# A helical minibinder on a Tubby C-terminal domain

The surface covered by this binder, on a Tubby C-terminal domain-containing protein from Paenibacillus, consisted mostly of loops. An aromatic patch lay beside an aspartate, and a lysine and several leucines continued the site. All structures and binding effects here were computed and would need experiments to confirm them.

Target sequence: MKVYTYAPPKLKASAKRIVVRDETGAMACSFQRVYANKVVQAGNYLFDIDWSAQVDAYSPDGKLLFQCRKTTPWLGRPRFAVHCCDSLDSYPVTFTSWQKLAPSFEIIYDGQRFFIKKELLDRAAFMLGNQVLARWSFKPVDGFKARLEIEAECPIQEPEFFVALFHCLFHIGN

Starting binder, 75 residues: GPEEEKQAIIAALLMYLNYVLTYKRELLAAYKEYRAKRPGLSGVNRRFVADQIRRTQGQIRFTKRVKRAVEALGQ

A model of the two together, with the target as the first chain:
Amino acid sequence: MKVYTYAPPKLKASAKRIVVRDETGAMACSFQRVYANKVVQAGNYLFDIDWSAQVDAYSPDGKLLFQCRKTTPWLGRPRFAVHCCDSLDSYPVTFTSWQKLAPSFEIIYDGQRFFIKKELLDRAAFMLGNQVLARWSFKPVDGFKARLEIEAECPIQEPEFFVALFHCLFHIGN
Amino acid sequence: GPEEEKQAIIAALLMYLNYVLTYKRELLAAYKEYRAKRPGLSGVNRRFVADQIRRTQGQIRFTKRVKRAVEALGQ
């Protein structure tokens, strides 16, 4: 199991670059929230709602590897997608349950169907069937520090993938 | 012309503000239900939920105030 930690910005709408560290304290990756323009960013600050959002995740040498994007139609639920920047592939992240404090999703990634869920005050889980392959936590009892755990048997080992996905889905929100 | 552009901008702002209000009202109800279903909630977690309820109520009041101001601009 690999463990990573980061400190999200105090202001949720911040576009500040955040370093994600491994168990030795070394930079494993970094990410930032991206806005189309400063008007969108200001609106998110004023109303604390994320109409659109993007999380860009970078390798330690600064290469953009994954993006997770949220868009909101005027009618219906938000839409999410993970973009793999090396292959230019896009993978929709689809709600399986749209509940404000207990959402769940699925993603078909490289031919496999994964499930993602999080309840309020609990860890997010990335699963294949009933097997939990990764977890993400961001809780008051932890001082609001984020922790990412990736199991050795997970077919996806890039922390950049999980940070982009989990931060967009559960820190920015749905 | 300029008046039509103004009314289009006002309409878009009102659509956005109504979306925000609907979202926040649903969120508030969800937090209240979460707390009601968990009477054993305590410590930091209980304080967090209480803070979120209070914050969401304030955001609803603020958004209503902004909406009223935008409506007044359209008259």

Helix 1 of the binder ran from the target's F47, W51 and W74 to its K100, L101 and L120. Helix 2 covered target L121, P140, D48 and F47. Each mutant was built on the best design so far, called the baseline, and compared with it.

## The aromatic patch and the neighboring aspartate

The first mutant combined M15->R and Y16->F in helix 1. Binder M15 had rested on target W74, and Y16 on target F47 and W51. This mutant was predicted to outperform the starting design and became the baseline. R15 still lay against W74, while F16 kept the tyrosine's partners and also reached W74. Losing the hydroxyl may have let the ring settle among the aromatics, although this pair alone could not apportion the credit.

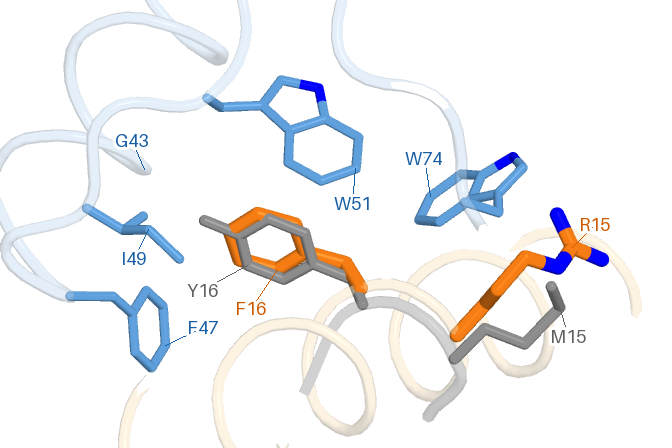
Y16->F and M15->R near target F47, W51 and W74, with old side chains gray, new ones orange and target residues blue. Each close-up shows one of several predicted models, with close polar atoms joined by dashes; the text follows the consensus of the predictions, so the two can differ.

In helix 2, Q59->N shortened a binder residue that hydrogen-bonded to target D48 and packed against it. The result was a predicted gain in affinity, and N59 joined the baseline. The asparagine kept the packing without the hydrogen bond, and binder K24 lost its bond to the backbone of target F47. These contacts did not explain the gain.

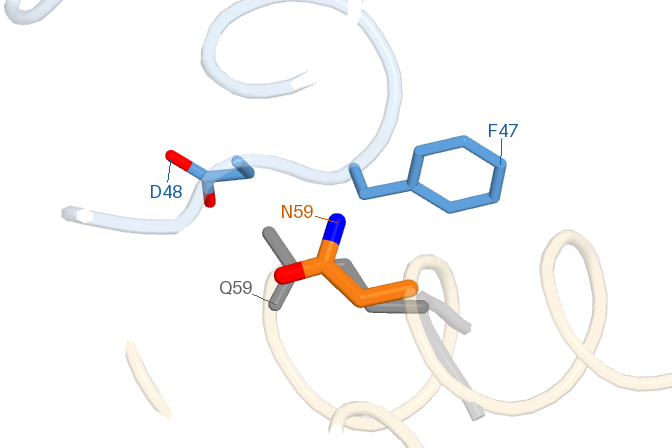
Q59->N beside target F47 and D48.

Next, R15->M restored the methionine against target W74, while N59->R altered the binder's contact with target D48. The pair appeared to leave predicted affinity lower and was set aside. Both new residues kept the old partners, but R59 formed no salt bridge with D48. The arginine may have been too long for this space.

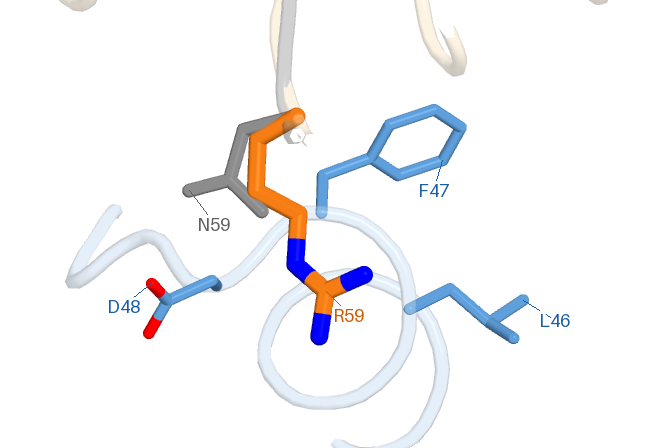
N59->R near target L46, F47 and D48.

F16->L and E26->L replaced the binder's ring among target F47, W51 and W74 and its salt bridge to target K100. Applied together, they yielded a looser binder in the model. L16 no longer reached F47, and L26 only grazed K100. Either the poorer packing or the missing charge pair could have been responsible.

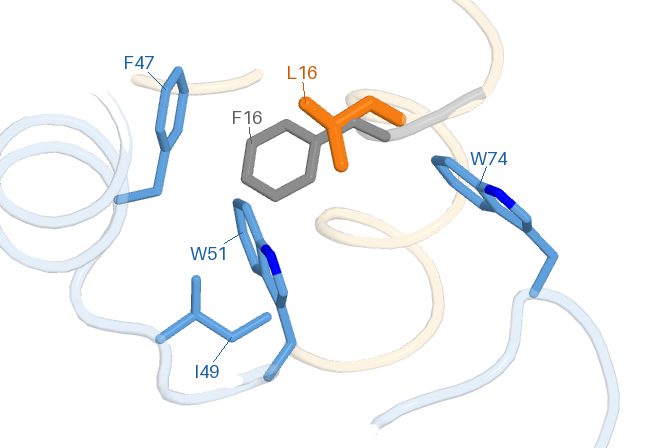
F16->L among target F47, I49, W51 and W74.

T63->K lengthened a small helix 2 residue that sat against target F47. The mutant was expected to bind far less avidly than the baseline. K63 hydrogen-bonded to the F47 backbone and touched target I49, but binder F16 and L17 lost F47, and R15 lost target W74. The long lysine probably disturbed the seating of helix 1 on the aromatic patch.

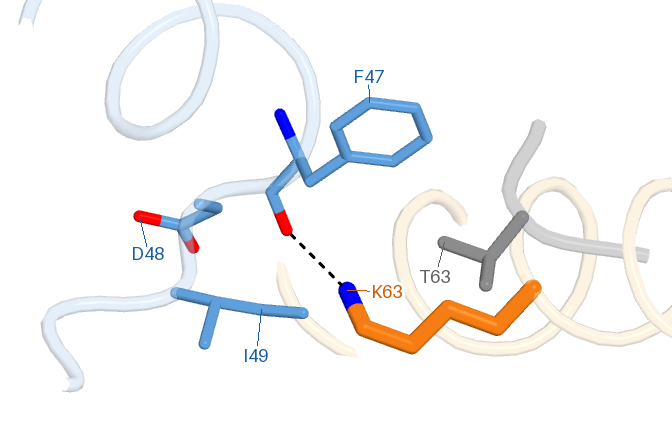
T63->K near target F47, D48 and I49.

I9->A changed a helix 1 residue with no lasting target contact, and N59->E changed the one packed on target D48. This mutant was predicted to underperform the baseline by a wide margin. E59 placed a negative charge beside D48, and binder K24 lost its salt bridge to that aspartate. Repulsion was the likely cause, though A9 might also have affected the binder's fold.

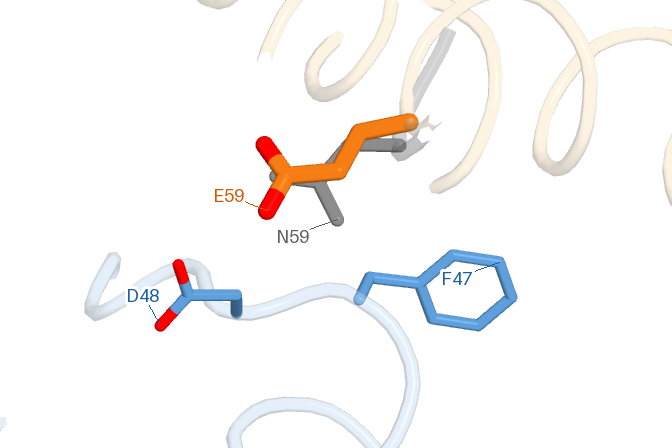
N59->E beside target F47 and D48.

R55->E reversed a charge in helix 2. Binder R55 had paired with target D48 and hydrogen-bonded to the backbone of target N174, while lying near the like charge of target K12. The result was a predicted loss of affinity. E55 now confronted D48, and binder N59 stopped packing on it. Complementing the aspartate apparently mattered more than avoiding the lysine.

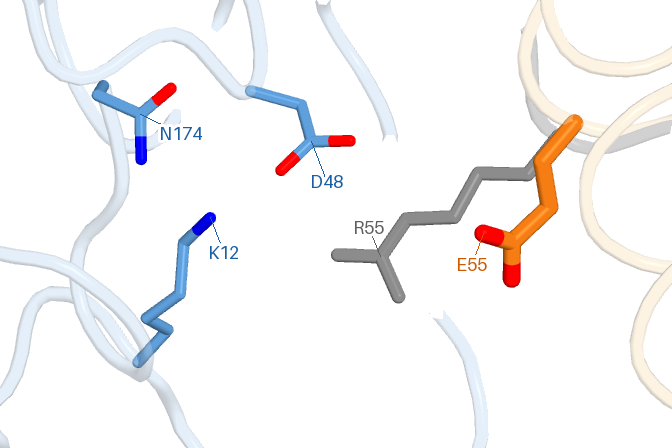
R55->E among target K12, D48 and N174.

## The hydrophobic patches and their edges

F16->W enlarged the binder's ring in the aromatic patch, and F48->N replaced a helix 2 ring lying on target L120, L121, P140 and F144. Together they seemed to leave modelled affinity lower. W16 added contacts with target G43 and I49, but N48 made no steady contact, and binder V44 lost target P140. Uncovering this second hydrophobic patch plausibly caused the loss, so tryptophan's own merit remained unknown.

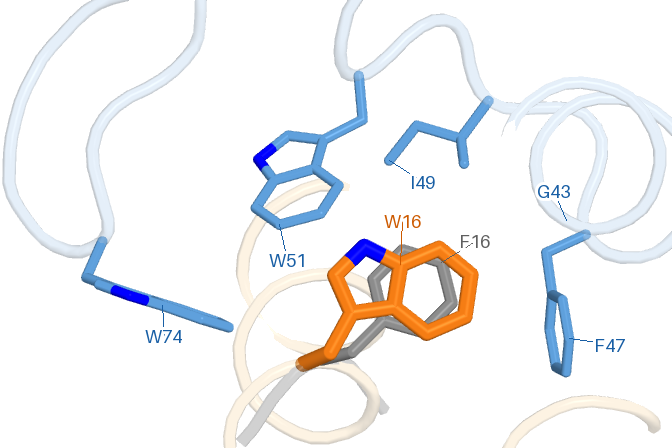
F16->W among target G43, F47, I49, W51 and W74.

R15->M was then made alone, at the binder position resting on target W74. It yielded a binder predicted to be about equivalent to the baseline, which kept R15. Methionine packed on W74 as arginine had, suggesting that a long side chain sufficed, charged or not. In hindsight, this pointed to Y16->F for the first gain and to N59->R for the loss in its pairing with R15->M.

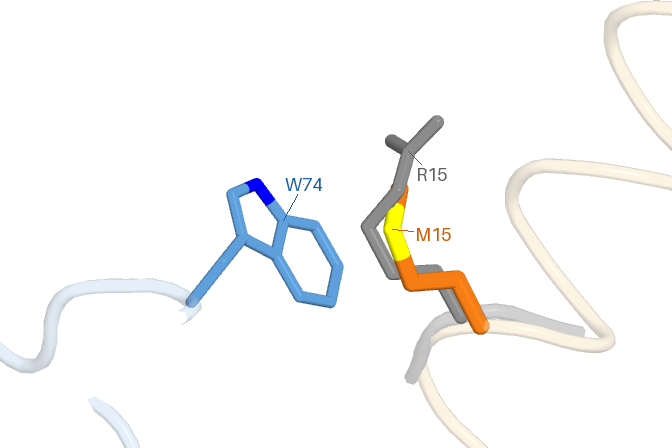
R15->M against target W74.

Y23->E put an acid where a helix 1 ring had leaned on target K100. The mutant was expected to bind about as well as the baseline, so Y23 stayed. E23 formed a salt bridge with K100, which perhaps only repaid the lost packing.

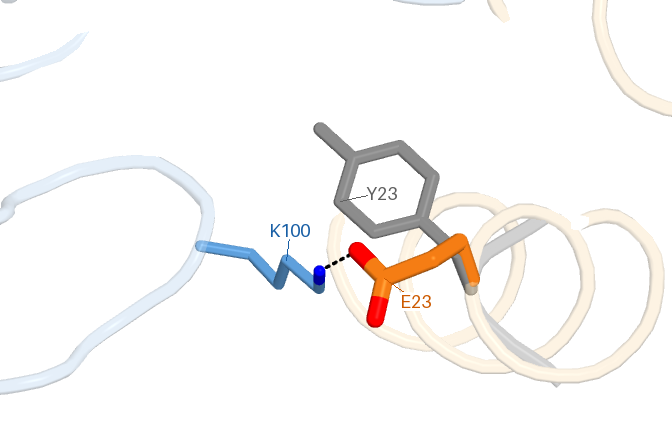
Y23->E beside target K100.

A12->R changed a binder residue that skimmed target W74, while V44->E changed one packed on target P140 and V141. This mutant was predicted to roughly match the baseline and was not kept. R12 remained marginal, and E44 touched only V141. Both positions probably lay at the rim, where charges could stay in water.

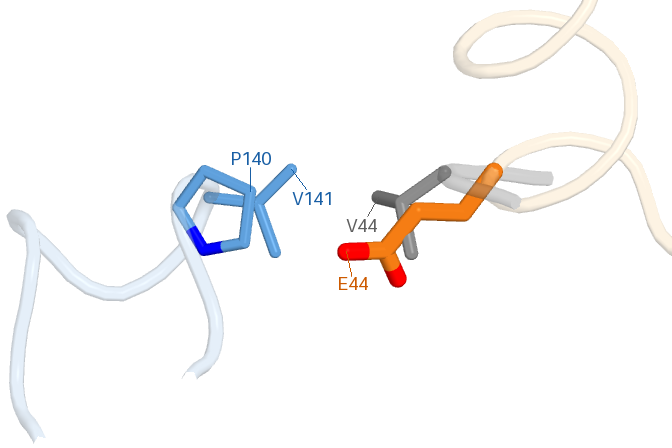
V44->E near target P140 and V141.

R15->I and F62->L replaced binder residues lying on target W74 and F47, respectively. The result was a predicted drop in affinity. I15 still met W74, but L62 packed on target L46 instead of F47. Losing the ring against F47 was a plausible cause, although the branched isoleucine may have contributed.

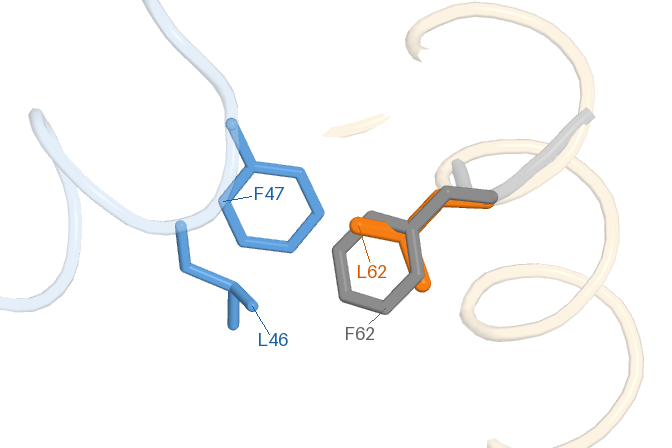
F62->L near target L46 and F47.

K24->R altered the binder lysine that formed a salt bridge with target D48 and bonded to its backbone. It came with V49->I, at a binder position just brushing target L120 and L121. The pair appeared to leave predicted affinity far lower. Binder I49 packed on both leucines, but R24 bonded to the backbone of target F47 and D48 without a salt bridge. As with T63->K, binder R15, F16 and L17 lost aromatic contacts, suggesting that added bulk had shifted helix 1.

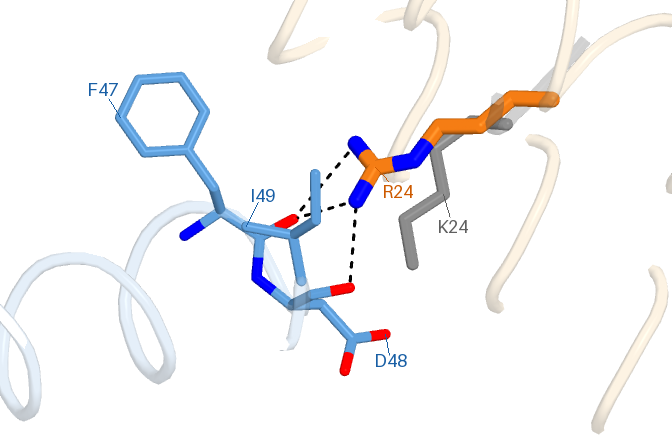
K24->R near target F47, D48 and I49.

F16->M exchanged the binder's ring among target F47, W51 and W74 for a flexible chain, and L27->N changed a residue scarcely touching target K100 and L101. Together they yielded a looser binder in the calculation. N27 hydrogen-bonded to K100, but binder Y23 lost its packing there. M16, like leucine before it, failed to reach F47, which may have contributed to both losses.

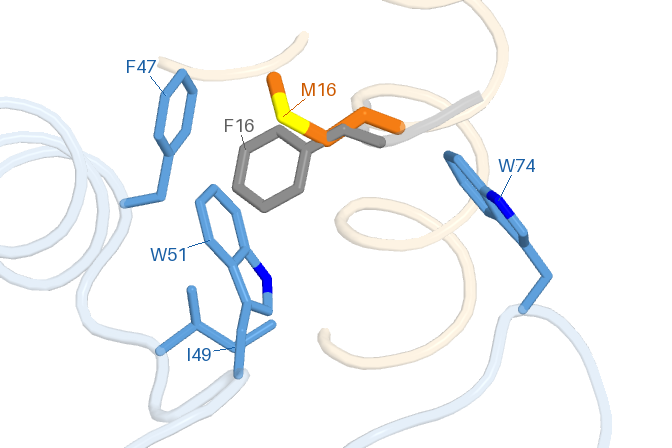
F16->M among target F47, I49, W51 and W74.

V44->R placed a positive charge at the binder position covering target P140 and V141. The mutant was expected to bind much as the baseline did, and V44 was retained. R44 hardly touched V141, and binder F48 lost target P140 and F144. With either charge tolerated at position 44, this edge of the patch seemed to contribute little.

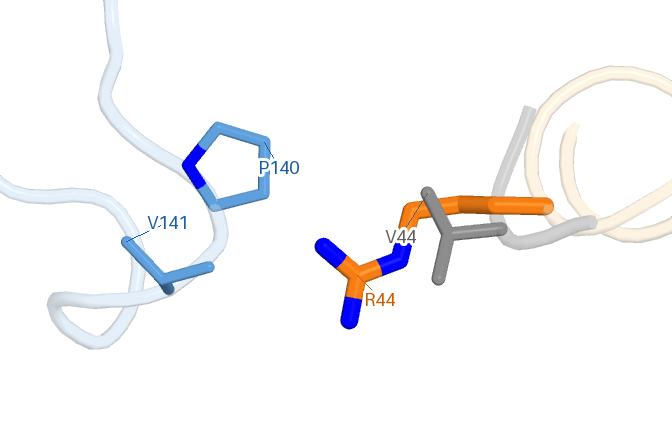
V44->R near target P140 and V141.

## The tryptophans and the residues around them

Y19->W enlarged a helix 1 ring on target W51 and T72, while Y31->M replaced one on target L101 and L120. This mutant was predicted to outperform the baseline, and both replacements were carried forward. W19 kept the old partners and added target I49 and W74, whereas M31 touched only L101. The broader indole ring offered the likelier explanation, but neither replacement was tested alone.

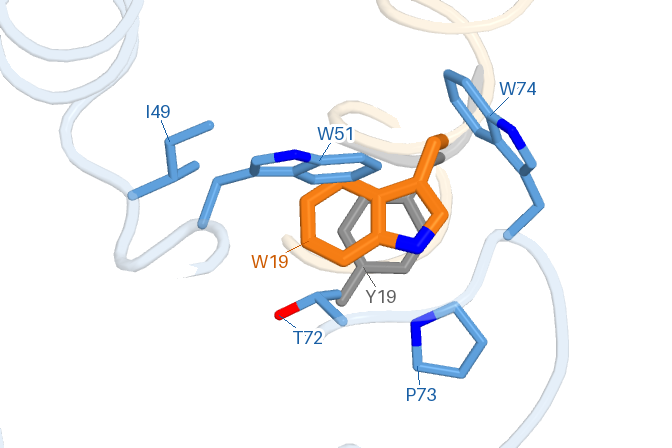
Y19->W among target I49, W51, T72, P73 and W74.

F16->M was then paired with N59->D. In the new baseline, binder F16 touched target F47, I49, W51 and W74, and N59 packed on target D48 and hydrogen-bonded to it. The result was a large predicted loss of affinity, and the baseline stood. M16 retained only W51, and D59 set a like charge beside D48. Sparser packing and repulsion probably both played a part.

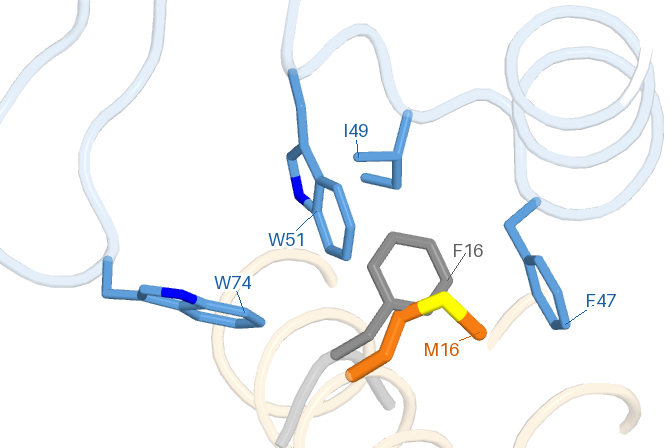
F16->M near target F47, I49, W51 and W74.

## The interface as a whole

The best design carried M15->R, Y16->F, Y19->W, Y31->M and Q59->N. It was predicted to bind far better than the starting design, and its interface was modelled with confidence.

Final binder: GPEEEKQAIIAALLRFLNWVLTYKRELLAAMKEYRAKRPGLSGVNRRFVADQIRRTQGNIRFTKRVKRAVEALGQ

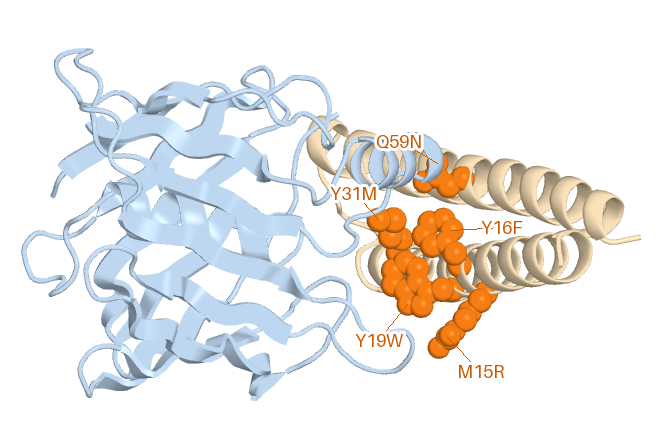
The final complex, with the target pale blue, the binder pale orange and the side chains that differ from the start as orange spheres.

The predictions favored broad aromatic packing on target F47, I49, W51 and W74, supplied by binder F16 and W19. Target F47 was further enclosed by binder L17, V20, F62, V66 and a small T63. Lysine at binder position 63 was strongly disfavored, and mutants with leucine or methionine at 16, or leucine at 62, fared worse, though each carried a second replacement.

Around target D48, the predictions favored binder K24 and R55 as positive partners and a short, neutral amide at 59. Acids at 55 or 59 were the clearest thing to avoid, and mutants with arginine at 24 or 59 also lost predicted affinity.

Elsewhere, the models supported keeping a large hydrophobic residue at binder position 48 against target L120 and L121 and, less certainly, E26 opposite target K100. Binder positions 12, 15, 23 and 44 tolerated the charge changes tried, but new polar contacts brought no evident benefit when they cost existing packing.